# A nanobody on the helical surface of a PUM-HD protein

The nanobody covered a mostly helical surface of a PUM-HD domain-containing protein from Tylenchina, where hydrophobic side chains lie among polar and charged ones beside a short stretch of loop. All structures and binding effects described here were computed, and none was measured.

Target sequence: NYVIQHVIEYGAPEDRDRIVNEIRGDVLKFAQHKFASNVIEKCLTCGASHHKNMLITEVCGNPNDGTPTPLLDMMRDPYANYVVQKMLDVADSPHRKKMMLAIKPHIPSLRKFNYGK

Starting nanobody: DVQLVESGGGSVQAGGSLRLSCAASGKPLRYYLVGWFRQAPGKEREGVAAGRRLLEITYYADSVKGRFTVSLDNAENTVYLQMNSLKPEDTALYYCAAVRSLGVDAFDPDDYDYWGQGTQVTVSS

Predicted structure:
């Protein structure tokens, strides 16, 4: 909500750490909610680089353990797709490349997100 | 909150070239899918080309592939449609449109939120 976003933007580093830690591990879940997605976007815009990198790394998944990347699910979601856009906008070069590698195989299917609507 | 203004239309002979511009105010187009649509009299509006900078992707209708190119000038917040090897069947009113959501069909006009006023392209034999 607005109060949490204000703390991220103007609050002490300890308070930002606590908020990021509440999101970590559940980025996909929180990104799918109208208000929680805005909190994530604020963390990406105003947060420290290690917080941005942590959140971006989480959505890229781990290809070595066979876990599906959350990125495609997020790109299909009415709220989480804006989180993906913010991540792409703020990512440094290595993290942007990692995201693009995960996204590129699925680009042909993106134009069909509303296929079954 | 995004306003789009097309320019660059005109009359040209078959085989000629035109470059259309879609200038935006309000929001940076780099965050948007920007689509070009065209409508000839008595026909439905059809998607021609589209691009989304954040995903590094462009789309082209089969009828224009290889002849038309979409590009973005981020500093001028303007998207261009370069149209080469023009044919009489390319004659139409051309519109640019924009949408931010990733969950859209690039060639479905109902998926776009913002529209320009259109610019006329006429290609004579």

Numbering runs sequentially along each chain, without an antibody scheme. In the starting model, CDR1 met the target's Asp89, CDR2 reached across Leu88, Arg96 and Ile107, and CDR3 lay against Met75 and the helix running through Asn81 and Gln85. Each design changed one nanobody residue in the current lead, initially this starting sequence.

## Design 1: L55R

Per the calculations, L55R appeared to compromise binding severely. Leu55 in CDR2 had rested lightly against the target's Leu88, Met100, Ile103 and Ile107, whereas the arginine variant could not be placed reliably. Those neighbors are all hydrophobic, so the likely problem was a charge brought into a patch with nothing to balance it. Leu55 stayed.

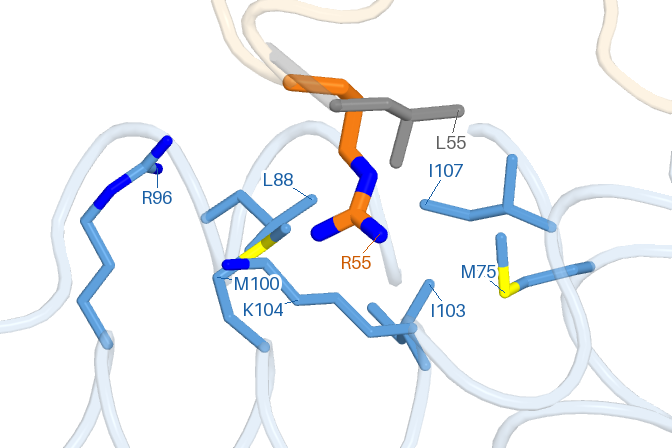
L55R laid onto the lead's pose near target Leu88, Met100, Ile103 and Ile107, with the old side chain gray, the new one orange and target residues blue. In every panel, a dashed line is a polar contact in that particular model; the text counts only contacts that most of the models share.

## Design 2: E56D

E56D was likely a wash for predicted binding. Glu56 in CDR2 formed a salt bridge with the target's Arg96, and aspartate kept it despite being a methylene shorter. The flexible arginine could presumably meet either carboxylate. With nothing gained, the current lead kept Glu56.

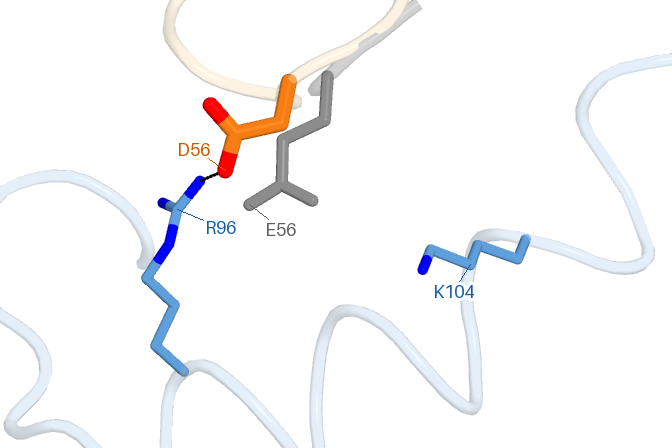
E56D beside target Arg96 and Lys104.

## Design 3: L54N

L54N seemed to diminish predicted affinity sharply and was dropped. Leu54 in CDR2 had nestled against the target's Gln85 and Leu88 while its backbone hydrogen-bonded to Arg96. Asparagine left the binding pose uncertain. Its amide is similar to leucine in outline but polar, and probably made a poor substitute for the snug hydrophobic contact.

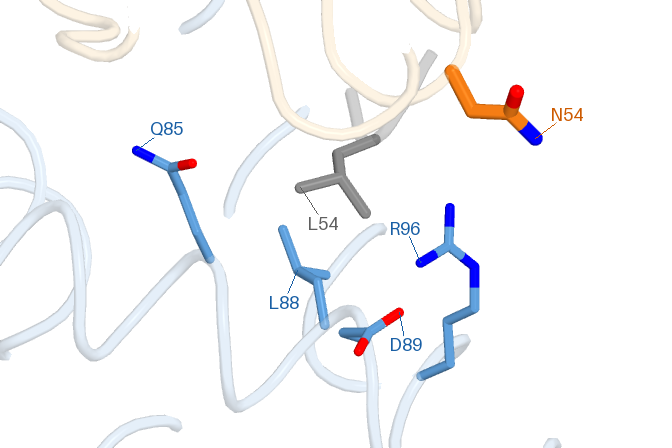
L54N laid onto the lead's pose among target Gln85, Leu88, Asp89 and Arg96.

## Design 4: L102H

Against the current lead, the computed outcome for L102H was strongly negative for binding. Leu102 in CDR3 sat among the target's Met75, Asn81, Val84 and Gln85, with a backbone hydrogen bond to Asn81. No dependable pose emerged with histidine. Burying its polar ring nitrogens beside methionine and valine may have cost more than the site could repay, and the change was discarded.

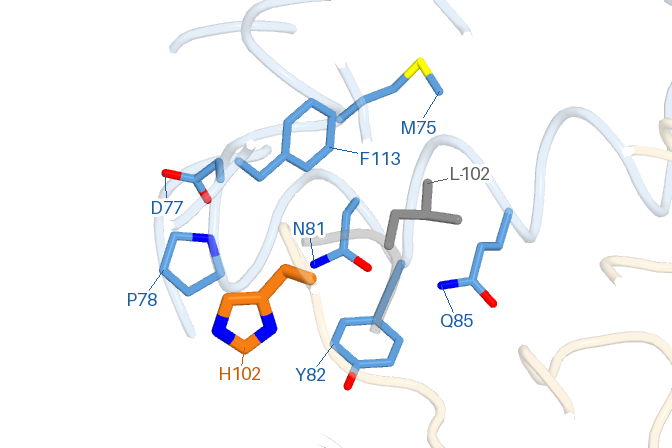
L102H laid onto the lead's pose near target Met75, Asn81, Tyr82 and Gln85.

## Design 5: V104P

By the model's estimate, V104P appeared to compromise binding, so valine stayed. Val104 in CDR3 only grazed the target's Leu110, Arg111 and Phe113, yet the proline variant had no well-defined placement. Such light contacts hardly explain the loss. Proline removes a backbone NH and restricts the chain, which may have disturbed the shape of CDR3.

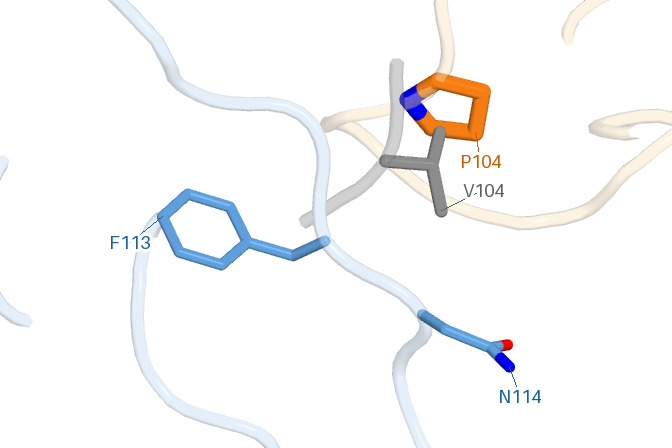
V104P near target Phe113 and Asn114.

## Design 6: S101T

S101T probably made no real difference to computed binding and was not kept. Ser101 in CDR3 skimmed the target's Asn81, Tyr82 and Gln85, and threonine did the same. The hydroxyl was preserved, and the added methyl apparently found room without finding a useful partner.

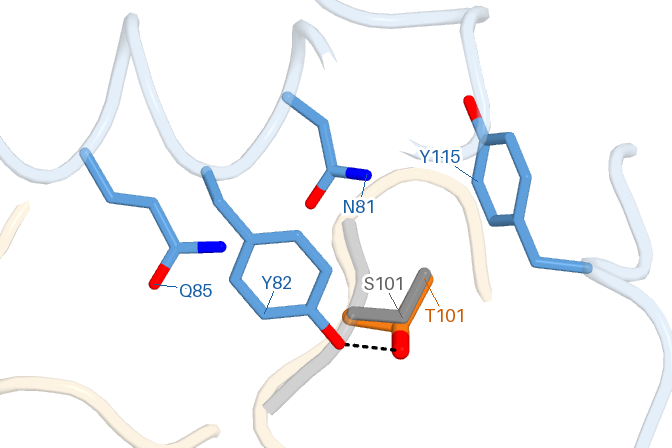
S101T near target Asn81, Tyr82, Gln85 and Tyr115.

## Design 7: L54W

L54W seemed to reduce modelled affinity drastically. In place of leucine's fit against the target's Gln85 and Leu88 and its backbone bond to Arg96, tryptophan gave no trustworthy arrangement. The indole was probably too bulky. Together with the asparagine result, this suggested that the site needs both a nonpolar side chain and one of about leucine's size. Leu54 remained.

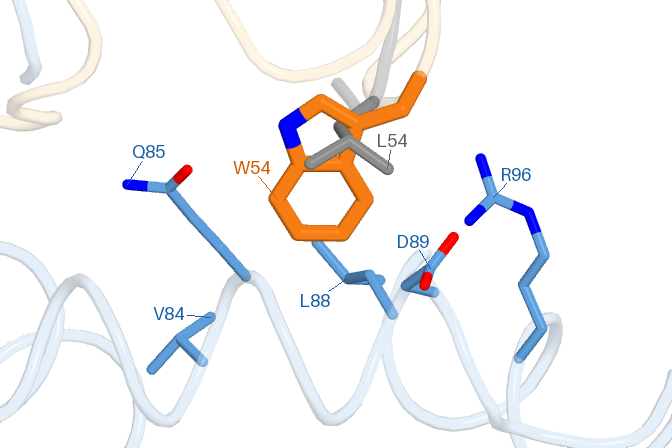
L54W laid onto the lead's pose among target Val84, Gln85, Leu88, Asp89 and Arg96.

## Design 8: D105E

Computed against the current lead, D105E came out flat for binding. Asp105 in CDR3 made only glancing contact with the target's Arg111, as did glutamate. Opposite charges were close, but the extra reach produced no salt bridge, and aspartate was retained.

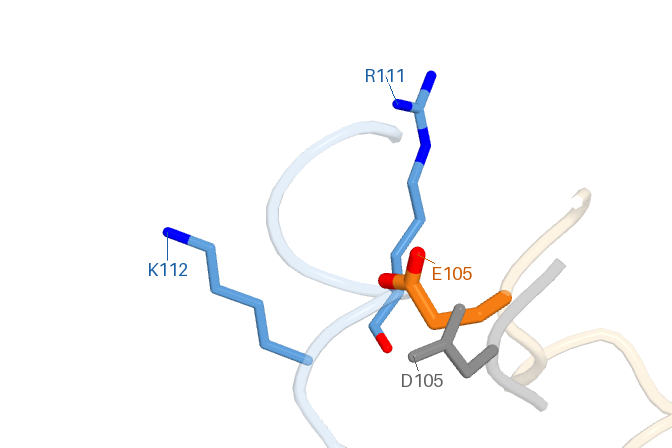
D105E near target Arg111 and Lys112.

## Design 9: Y31L

In the predictions, Y31L appeared to be neutral. Tyr31 in CDR1 both leaned on the target's Asp89 and hydrogen-bonded to it, while leucine kept only the packing. That bond therefore seemed dispensable, perhaps because the nanobody's Arg30 also engaged Asp89, through a salt bridge. The lead kept its tyrosine.

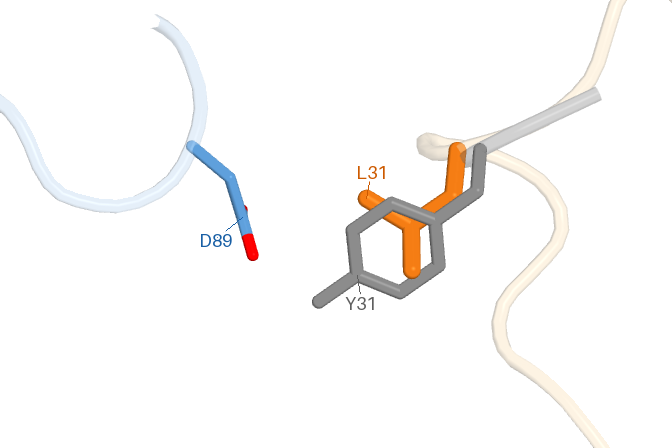
Y31L beside target Asp89.

## Design 10: R52L

R52L was likely a major setback for predicted binding and was rejected. Arg52 in CDR2 had merely brushed the target's Gln85, but with leucine the complex could not be modelled with confidence. The contacts did not account for so large an effect. The arginine may have supported the nanobody's own loop conformation.

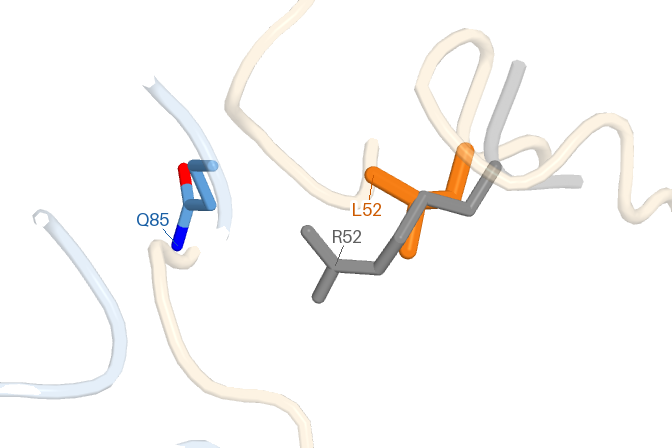
R52L near target Gln85.

## Design 11: R53K

R53K seemed to leave predicted affinity intact. Arg53 in CDR2 lay at the fringe of the interface, just within reach of the target's Arg96, and lysine was equally peripheral. The swap conserved the charge and had no close interaction to disrupt. It was not carried forward.

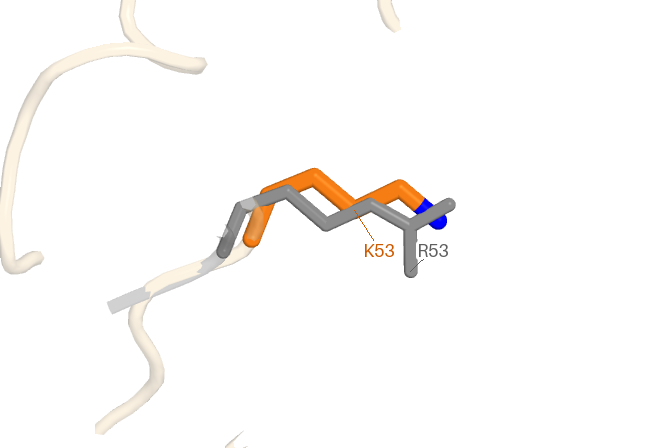
R53K, with no target residue close enough to be drawn.

## Design 12: S101E

For S101E, the computed effect on binding was essentially nil relative to the current lead. Glutamate stayed as loosely associated with the target's Asn81, Tyr82 and Gln85 as serine had been. Elsewhere, the nanobody's Tyr31 gained a hydrogen bond to the target's Lys86, with no evident benefit. Having accepted both threonine and glutamate, position 101 looked permissive, and serine stayed.

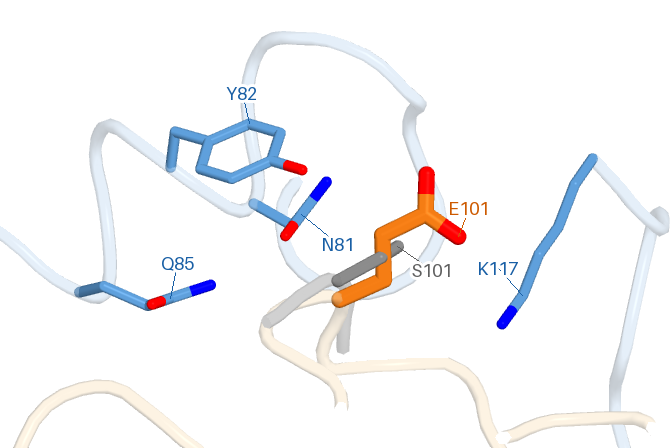
S101E near target Asn81, Tyr82, Gln85 and Lys117.

## Design 13: L102F

According to the model, L102F appeared to boost binding, and it became the current lead. Phenylalanine kept leucine's packing with the target's Met75, Asn81 and Gln85, though it lost the Val84 contact and the backbone bond to Asn81. Elsewhere, the nanobody's Tyr31 settled against the target's Gln85 and hydrogen-bonded to Lys86, and its Leu55 closed onto the target's Met100. The nanobody's Arg100 gave up its backbone bond to Gln85.

The broad, nonpolar ring may have filled the site better and seated the other loops more closely. Since histidine had fared badly here, hydrophobicity probably mattered more than simply having a ring.

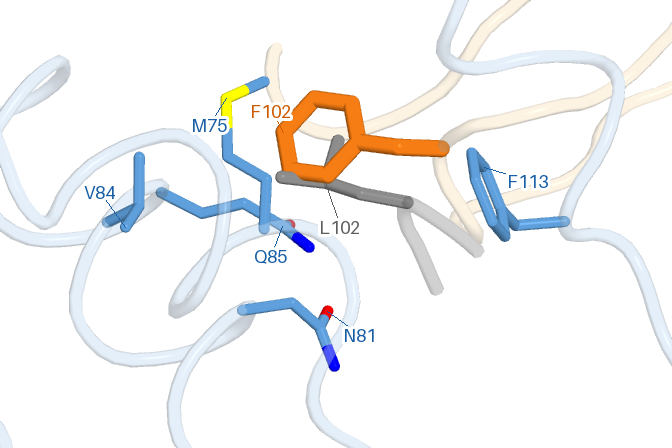
L102F among target Met75, Asn81, Val84, Gln85 and Phe113.

## Design 14: G103L

G103L, added on top of L102F, was likely an improvement in predicted binding and became the current lead. Gly103 in CDR3 had only skirted the target's Leu110, Arg111 and Asn114. Leucine pressed against the target's Arg76 and Leu110, and its backbone hydrogen-bonded to that of Lys112. It plausibly filled space that glycine left empty while steadying the loop.

The nanobody's Phe102 now reached the target's Val84, its Arg100 recovered the backbone bond to Gln85, and its Glu56 lay closer along Arg96. Its Ile57, however, loosened from the target's Ile107.

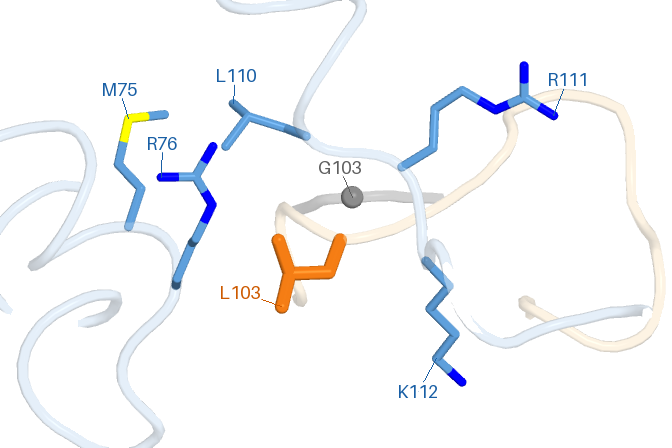
G103L among target Met75, Arg76, Leu110, Arg111 and Lys112.

## Design 15: I57F

I57F seemed to diminish predicted affinity and was not adopted. Ile57 in CDR2 had only marginal contact with the target's Ile107 in the current lead, whereas phenylalanine lay firmly against it. The added contact did not explain the decline. The larger ring may have strained CDR2 or shifted its neighbors.

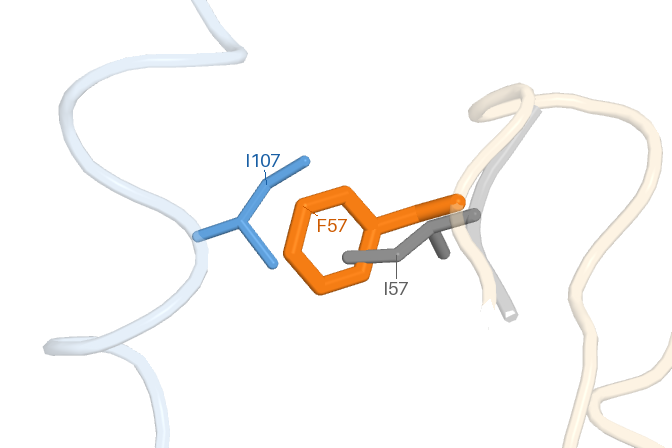
I57F beside target Ile107.

## What the target wants from a binder

The best design overall combined L102F and G103L. Its predicted binding was far better than that of the starting nanobody, although the modelled interface was only moderately confident.

Final nanobody: DVQLVESGGGSVQAGGSLRLSCAASGKPLRYYLVGWFRQAPGKEREGVAAGRRLLEITYYADSVKGRFTVSLDNAENTVYLQMNSLKPEDTALYYCAAVRSFLVDAFDPDDYDYWGQGTQVTVSS

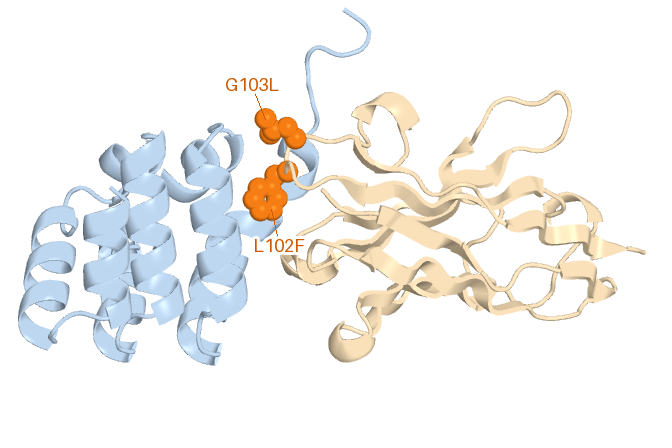
The final complex, with the target pale blue, the nanobody pale orange and the changed side chains, Phe102 and Leu103, as orange spheres.

The predictions favored hydrophobic side chains at adjacent CDR3 positions: phenylalanine at 102 against the target's Met75, Asn81, Val84 and Gln85, and leucine at 103 against its Arg76 and Leu110. In CDR2 they favored keeping leucine at 54, beside the target's Gln85 and Leu88, and at 55, over its Met100 and Ile107.

Polar contacts surrounded these anchors. Either acid at nanobody position 56 paired with the target's Arg96. The nanobody's Arg30 formed a salt bridge with the target's Asp89, and its Arg100 hydrogen-bonded to the target's Gln85, though neither arginine was varied. Nanobody positions 31, 53, 101 and 105 tolerated the changes tried, with no predicted gain.

The models argued against polar or charged replacements at nanobody positions 54, 55 and 102, bulky aromatics at 54 and 57, proline at 104, and leucine in place of Arg52. Overall, they favored well-fitted nonpolar side chains on the target's hydrophobic patches, with caution about changing even lightly contacting residues that may shape the loops.